Designing an antibody Fv against the PCI domain of COP9 signalosome subunit 11

The surface covered by this antibody was a largely helical face of the PCI domain of COP9 signalosome complex subunit 11 from Kluyveromyces lactis. It combined a lysine-rich patch with a neighbouring stretch of aromatic and aliphatic side chains.

Target sequence: QLIIDIPNLVELMVTLPKDDIFISNETMFYIITVSALVSIPLDNLDTFIHLEELEQFHKHFDVLAGKGKLIINSKFMKFFDWWHNDMERLCKQDYFLEKKWDIISKTMRQKMYAFYLRIATKIQISYLSERVGISREIVTQEITQLISEACLNFQIHDDLILYQKFDPQM

Starting Fv: VH: QVQLVQSGAEVKKPGASVKVSCKASGYTFTDYYMHWVRQAPGQGLEWMGWIDPDNGETNFAQIFQGRVTLTRDTSISTAYMDLNRLKSDDTAVYYCARPLGPIILDFDDPFAVWGAGTTVTVSS VL: DIQMTQSPSSLSASVGDRVTITCQASQDFWILVNWYQQQPGKAPKLLIYDDYDLHTGVPSRFSGSGSGTDFTFTISSLQPEDIGTYYCQQVLIGVTFGGGTKLEIK

Structure prediction before any mutation:
């Protein structure tokens, strides 16, 4: 499974060889950052970065905390600018992450979709497309799938995702 | 050009009510929250609440709950703040302010556009 | 509830000086902080948002940063027109302003 539970991520990080020539500190940082952002609920991120088992990584957690702040504060354009300009490029050059990048990236987009569908009754697809940096067609496909799979009360009309009010005919 | 134009200064007695207006222009009024902030003489900024002009939903700071009413008239792009049971310590400048981004995606935005303020003086 | 404690409450500096104002959140709720300038007799004006982003038209001598619960606003070289009161703000958990820092020019 691509997404790692907090206990499994902690075990992976503390058991990695310190002098492994195949895993640089920079690569380790990107693996940790991407894995935490994808796997850990935002409410739990603060607990994760303060785990004593991870003391050797605490100095690197400033970046993770900074990107978590962007998501928590709904600054998705800034988050996805960093995600695409920095993380995507580095992950696609890395042996361990390149094969999983499409799934990782889709998972992050789905976190953003789920956030907006929880708090908004009306969303423009073009606005989401601009913030995540992918085509409106892909956003429409992914939102349609999310609405169907999660049985959400939303409908799509042209460029709009609209909350569907309760039908009193029942 | 985005602009918020507020009503003129008010002088009121304790126990009265005041209604301050804020007319928006240069943008789609129903796309953005309208916030209200007050500032007593020589004091800092104090957030009062917001209104969603599209559906009329409001939210207030706890200390104003029950005394403030926020309304709007979308036909004239105008927001209103009513404060009742006025006390002398309600003497302040009252500002309307619009967030940087629209409601749809940016609930937690800074206040990018401000009205010039409306002075409300409460004295006997 | 989150409280924003701003310091100093006032300061006086000369043109060309580097000025630093701080704001501290009562808890680490992973907030981003905005900064406003209010010149005498005028409405507040947004300068910095999301810790370090300059609002449109704001001179580059203004900057901001934040880490944990500590947030800093800096004017690298004070100008005569920078007189006024500066406020920090958070908007994630309700809306809270700092108490303000009154900046005077010697």

Residues of the antibody's heavy and light chains carry the prefixes H: and L:, and target residues carry none. Numbering runs sequentially along each chain, without an antibody numbering scheme. All structures and outcomes here were computed from models of the interface, and none was measured.

At the start, L:W30 in CDR-L1 lay against the target's helices, among L45, I49, A65 and I72. In CDR-L2, L:D50, L:D51 and L:D53 formed salt bridges with the patch made by K69, K75 and K78. CDR-H3 reached from K75 across to Y116, I119, K122, I123 and Y127. Each trial was built on the best design so far, called the template, and compared with it.

Trial 1. H:L105→Q, L:L32→T and L:D50→Y together greatly reduced predicted binding. In the template, H:L105 in CDR-H3 rested on Y127, L:L32 in CDR-L1 lay against K69, N73 and K75, and L:D50 paired with K75 and K78. The variant could not be placed reliably on the target, so its contacts were unknown. Giving up an acid between lysines and making both leucines polar could each have been costly. The template was retained.

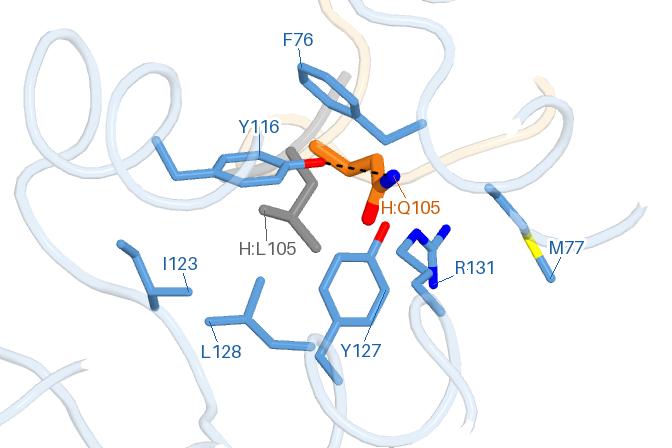
H:L105→Q near Y116, I123 and Y127, with the old side chain in gray, the new one in orange and target residues in blue. In every panel, a dashed line is a polar contact in that particular model; the discussion ignores those that don't recur across predictions.

Trial 2. With H:D108→K, L:W30→F and L:L92→T, predicted binding was essentially unchanged. Phenylalanine kept much of the tryptophan's packing but lost L45, G68 and the hydrogen bond to D46, having no ring nitrogen to donate it. H:K108 in CDR-H3 kept the backbone bond to K75 and added one to the backbone of I72, while L:T92 in CDR-L3 gained a hydrogen bond to N73. Gains and losses may have cancelled, and the mutations were not adopted.

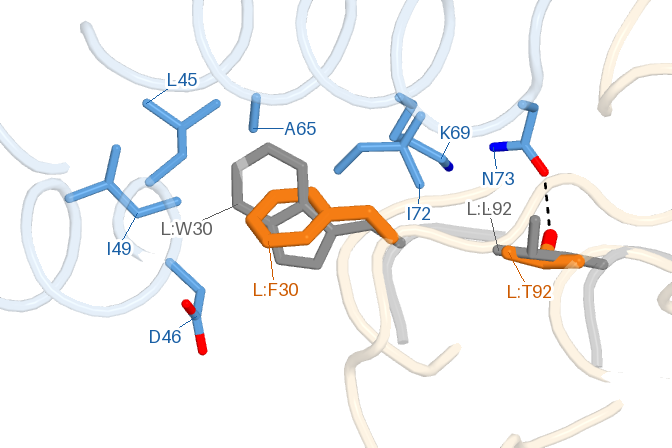
L:W30→F and L:L92→T beside D46, I49, K69, I72 and N73.

Trial 3. The single mutation H:L105→H improved predicted binding. Like leucine, histidine packed on Y127 and made a backbone hydrogen bond to Y116, but it also hydrogen-bonded to Q124. A flat ring with polar nitrogens can lie against a tyrosine while offering a bond that leucine's side chain cannot, which probably explained the gain. This design became the template.

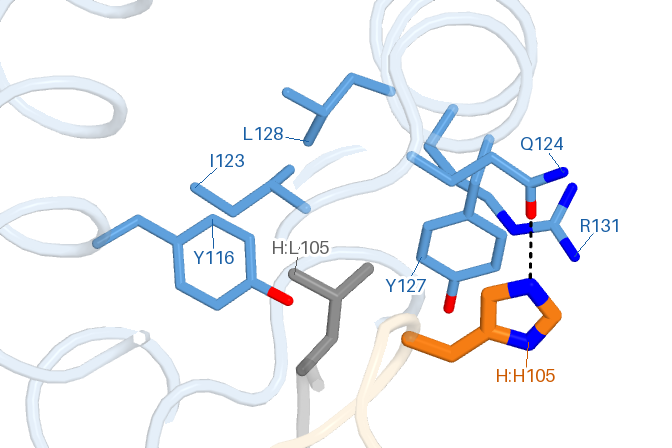
H:L105→H among Y116, Q124 and Y127.

Trial 4. The variant carrying H:I104→V, H:D106→L and L:L32→F was expected to be a much weaker binder. In CDR-H3, H:I104 had packed against K122 and Q124, whereas H:D106 only grazed the target. L:L32 had fitted against K69, N73 and K75, where a rigid phenyl ring may have been too bulky. With no dependable model of the new complex, the cause remained open, and all three mutations were dropped.

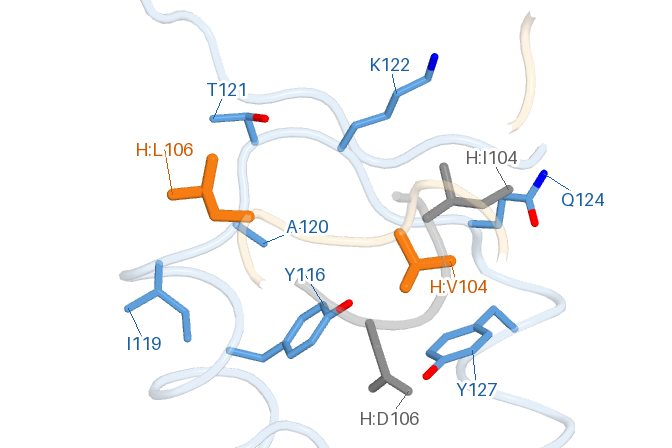
H:I104→V and H:D106→L near Y116, K122, Q124 and Y127.

Trial 5. L:W30→I, L:I31→T and L:D50→W were expected to reduce affinity sharply. They removed the broad indole that covered the helices, altered the CDR-L1 residue whose backbone bonded to K69, and took away the acid facing K75 and K78. No trustworthy binding geometry emerged. Isoleucine seemed unlikely to cover as much surface as an aromatic ring, though that effect was not isolated. The template stood.

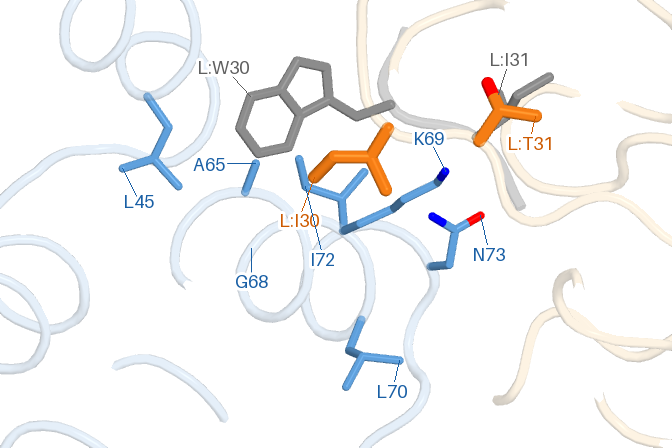
L:W30→I and L:I31→T near L45, K69, I72 and N73, with the variant superposed on the earlier design's pose.

Trial 6. With H:D52→I alone, the Fv was predicted to bind worse. This CDR-H2 aspartate had formed a salt bridge with K122, and isoleucine found no lasting partner. Nearby, the bridges from H:D54 to K122 and from H:E57 to K165 disappeared, as did the packing of H:F107 on A120. New bonds from CDR-H3 to Y127 and R131 evidently did not compensate. The mutation seemed to have removed a polar anchor without supplying another, and it was discarded.

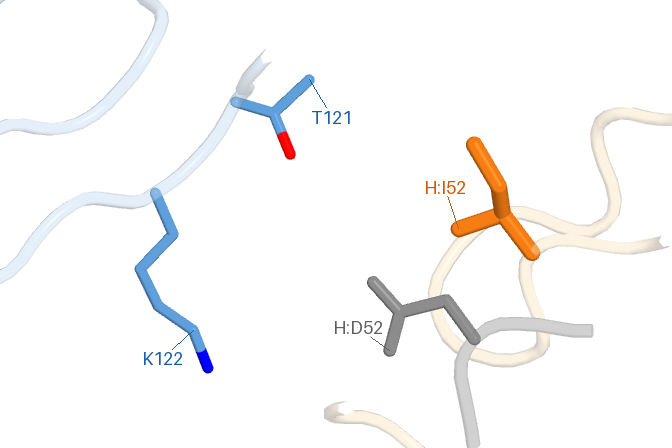
H:D52→I beside T121 and K122.

Trial 7. Predicted binding fell steeply with H:H105→V, L:I31→Y and L:L92→T. The histidine had engaged Y116, Q124 and Y127, L:I31 had bonded to K69 through its backbone, and L:L92 had touched I72 and N73. The variant's position on the target was too uncertain to interpret. Since L:L92→T had appeared in the neutral trial 2, suspicion fell more on the other two mutations. None was kept.

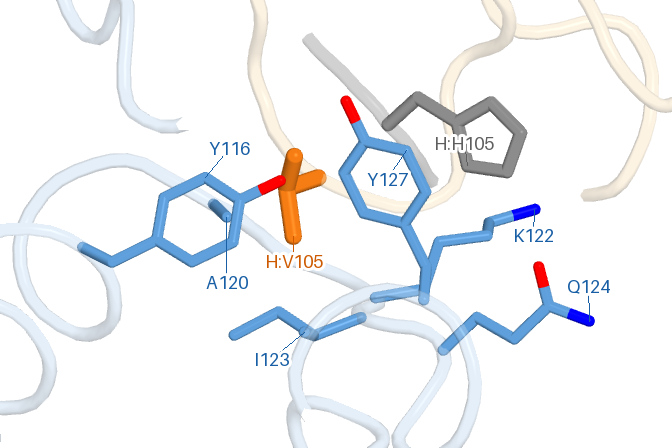
H:H105→V near Y116, Q124 and Y127, with the variant overlaid on the earlier design's pose.

Trial 8. H:E57→W, H:F107→D and L:F29→K were expected to enhance affinity. In CDR-H2, H:W57 traded a salt bridge with K165 for packing on T121. In CDR-H3, H:D107 gave up the phenylalanine's contact with I119 and A120 and made no stable replacement. Position L:29 in CDR-L1 only brushed I72, before and after. These contacts did not readily explain the gain, and all three mutations entered the template together.

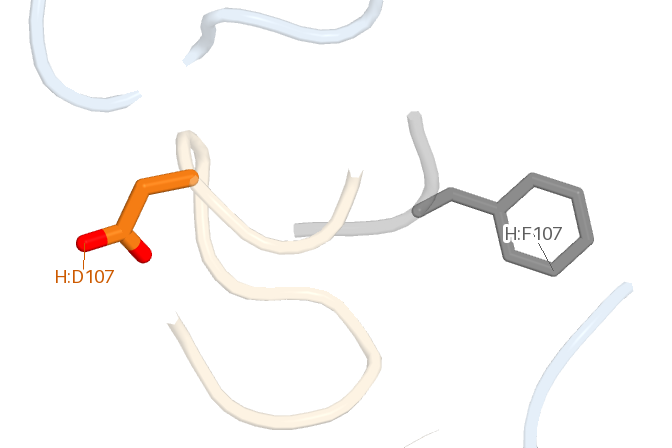
H:F107→D, with the old binder laid onto the new pose and no target residue near enough to be drawn.

Trial 9. Combining H:D54→L, H:N55→T and H:H105→Y gave a design expected to be a weaker binder. Tyrosine packed on Y127 as histidine did, the histidine no longer bonding to Q124 in this template. In CDR-H2, H:L54 was as marginal to K122 as the aspartate had been, and H:T55 picked up F166, but H:W57 lost its hold on T121. That loss, or the removal of an acid near a lysine, may have contributed. The template was left as it was.

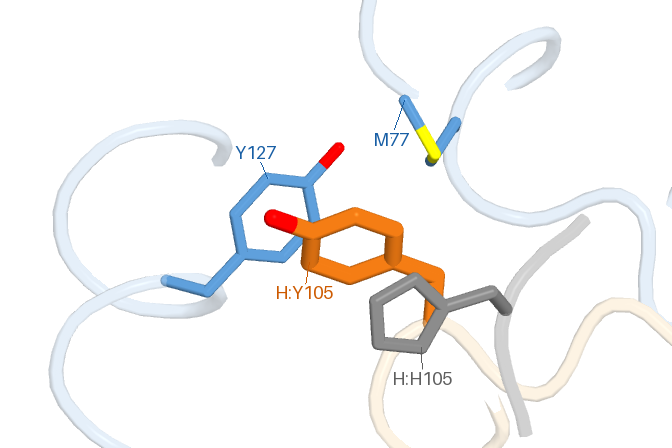
H:H105→Y next to M77 and Y127.

Trial 10. After H:I104→L, L:I31→L and L:D53→L, the Fv was predicted to bind far worse. H:I104 and L:I31 had made backbone hydrogen bonds to Y116 and K69, respectively, and L:D53 had paired with K78. The modelling did not settle on a credible complex. Leucine could not supply that charge pair, and replacing the beta-branched isoleucines might have shifted their loops. The variant was set aside.

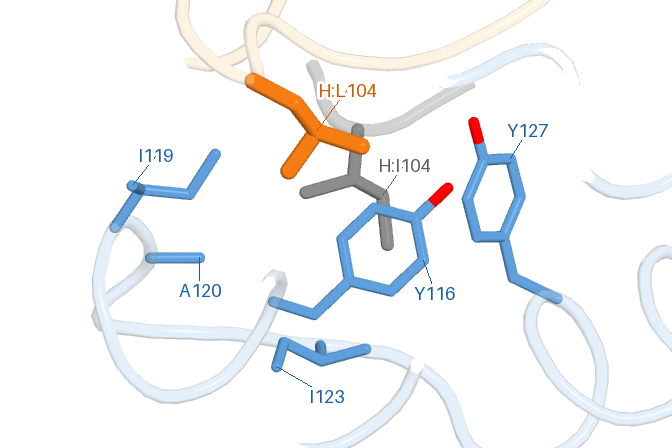
H:I104→L among Y116, I119, I123 and Y127.

Trial 11. H:D52→Y, H:I103→P and H:D108→G improved predicted binding. None of these positions had held a steady contact in the template, where the earlier bridge from H:D52 to K122 was already gone. H:Y52 now packed on A120 and T121 and hydrogen-bonded to both the side chain and backbone of T121. H:P103 in CDR-H3 settled on I119 and A120, while H:G108 stayed clear of the target. Around them, H:Y33 bonded to the I119 backbone, and H:D54 and H:N55 engaged T121 as H:W57 released it. Unlike the isoleucine of trial 6, tyrosine offered both a ring and a hydroxyl, which plausibly suited this small, partly polar loop. The credit could not be divided, and all three were carried forward.

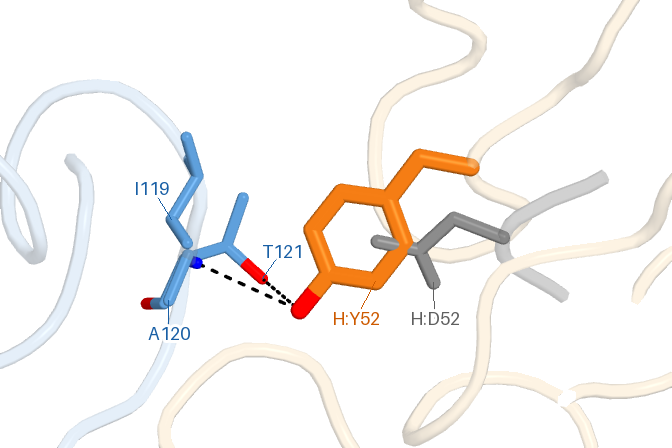
H:D52→Y against I119, A120 and T121.

Trial 12. H:N55→W left predicted binding about level. The tryptophan kept the asparagine's contact with T121 and extended to Y163, Q164 and K165, and H:W57 returned to T121. The extra surface brought no evident benefit, perhaps because it lay at the exposed rim of the site. Asparagine stayed.

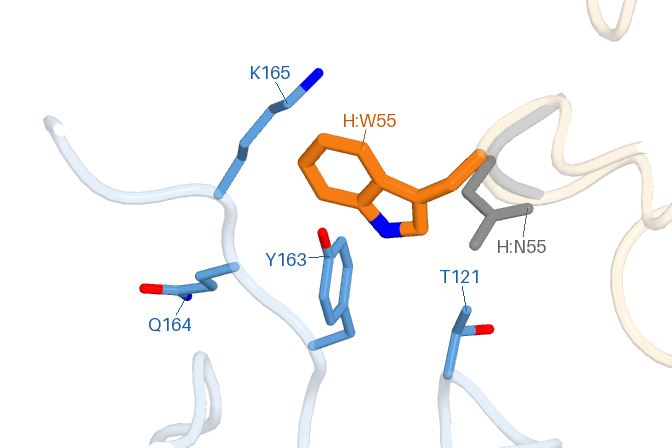
H:N55→W alongside T121, Y163, Q164 and K165.

Trial 13. L:D53→E made little difference to expected affinity. Glutamate preserved the CDR-L2 salt bridge with K78, suggesting that the flexible lysine could accommodate an acid of either length. The template kept its aspartate.

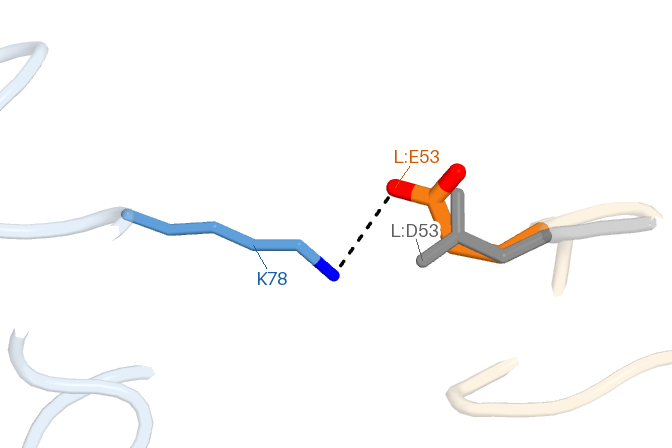
L:D53→E facing K78.

Trial 14. Predicted binding was reduced by H:Y52→D, H:W57→E and H:I104→G. Neither restored acid held on to the target, so the tyrosine's grip on A120 and T121 was lost, along with the tryptophan's slight touch on R118 and I119. H:I104 had packed on Y116, I123 and Y127 and bonded to Y116 through its backbone, whereas glycine scarcely reached Y116. The links from H:D31 to K122, H:Y33 to I119 and H:D54 to T121 also vanished. Weakening two adjacent anchors probably explained the decline, and the variant was rejected.

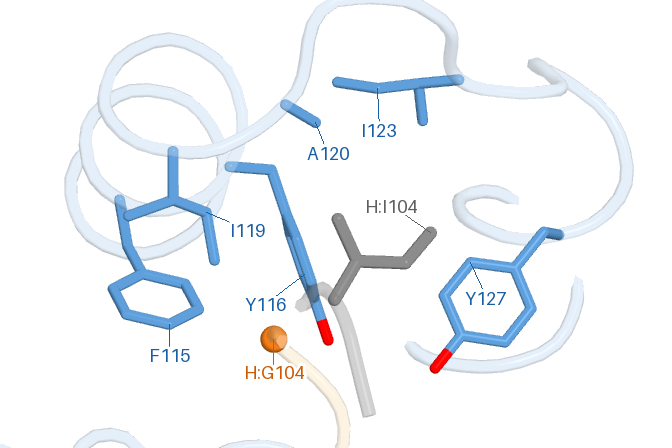
H:I104→G near Y116, I119, I123 and Y127.

Trial 15. H:I104→A, H:D106→N and L:L92→F were expected to reduce affinity substantially. Alanine still touched Y116 and I123 but lost Y127 and the backbone bond to Y116. H:D106 had by now nestled against K75 and M77, hydrogen-bonding to the backbone of F76, M77 and K78. A carboxylate suits such a run of backbone NH groups. Asparagine kept only the K78 bond and M77 packing, while gaining a backbone bond to Y127. L:F92 touched I72 just as leucine had, so the heavy-chain mutations were the likelier cause. The template was not replaced.

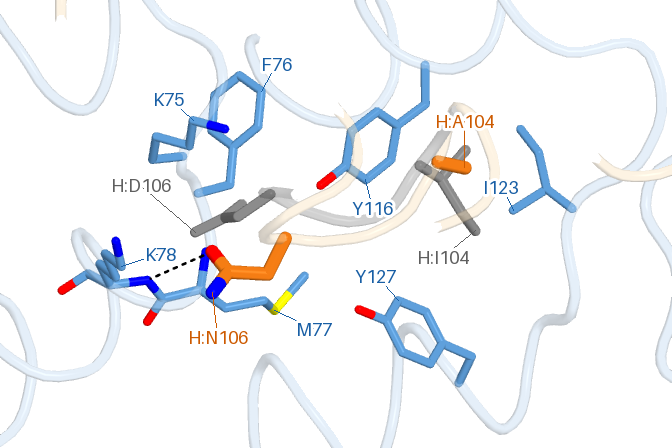
H:D106→N and H:I104→A with K75, F76, M77, K78, Y116, I123 and Y127.

The best design was therefore the one from trial 11, which was predicted to bind far better than the start and had a confidently modelled interface. It carried H:D52→Y, H:E57→W, H:I103→P, H:L105→H, H:F107→D, H:D108→G and L:F29→K.

Final Fv: VH: QVQLVQSGAEVKKPGASVKVSCKASGYTFTDYYMHWVRQAPGQGLEWMGWIYPDNGWTNFAQIFQGRVTLTRDTSISTAYMDLNRLKSDDTAVYYCARPLGPPIHDDGDPFAVWGAGTTVTVSS VL: DIQMTQSPSSLSASVGDRVTITCQASQDKWILVNWYQQQPGKAPKLLIYDDYDLHTGVPSRFSGSGSGTDFTFTISSLQPEDIGTYYCQQVLIGVTFGGGTKLEIK

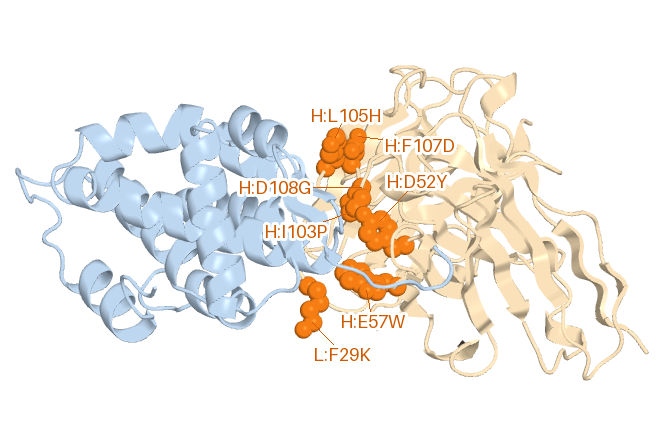
The whole final complex, with the target in pale blue, the binder in pale orange and the side chains that differ from the start as orange spheres.

Taken together, the predictions favored a binder that combined charge pairing with close packing. On the lysine-rich side, they favored acids at L:50, L:51, L:53 and H:109 against K69, K75 and K78, with either aspartate or glutamate serving at L:53. An aspartate at H:106 suited the backbone from F76 to K78. The helical surface around I49 and I72 appeared to want an aromatic at L:30, flanked by L:I31 and L:L32.

On the other side, the preferred arrangement put isoleucine at H:104 against Y116, I123 and Y127, and histidine at H:105 against Y127. Tyrosine at H:52 and proline at H:103 covered I119 to T121, with H:D31 and H:D54 pairing with K122 and K165.

The models argued against isoleucine at H:52 and offered no reward for extra bulk at H:55. Every variant that replaced H:I104, L:I31 or L:L32, or removed the charge of L:D50, L:D53 or H:D106, was predicted to bind worse. Those mutations always came with others, so they marked positions to treat cautiously rather than individually established requirements.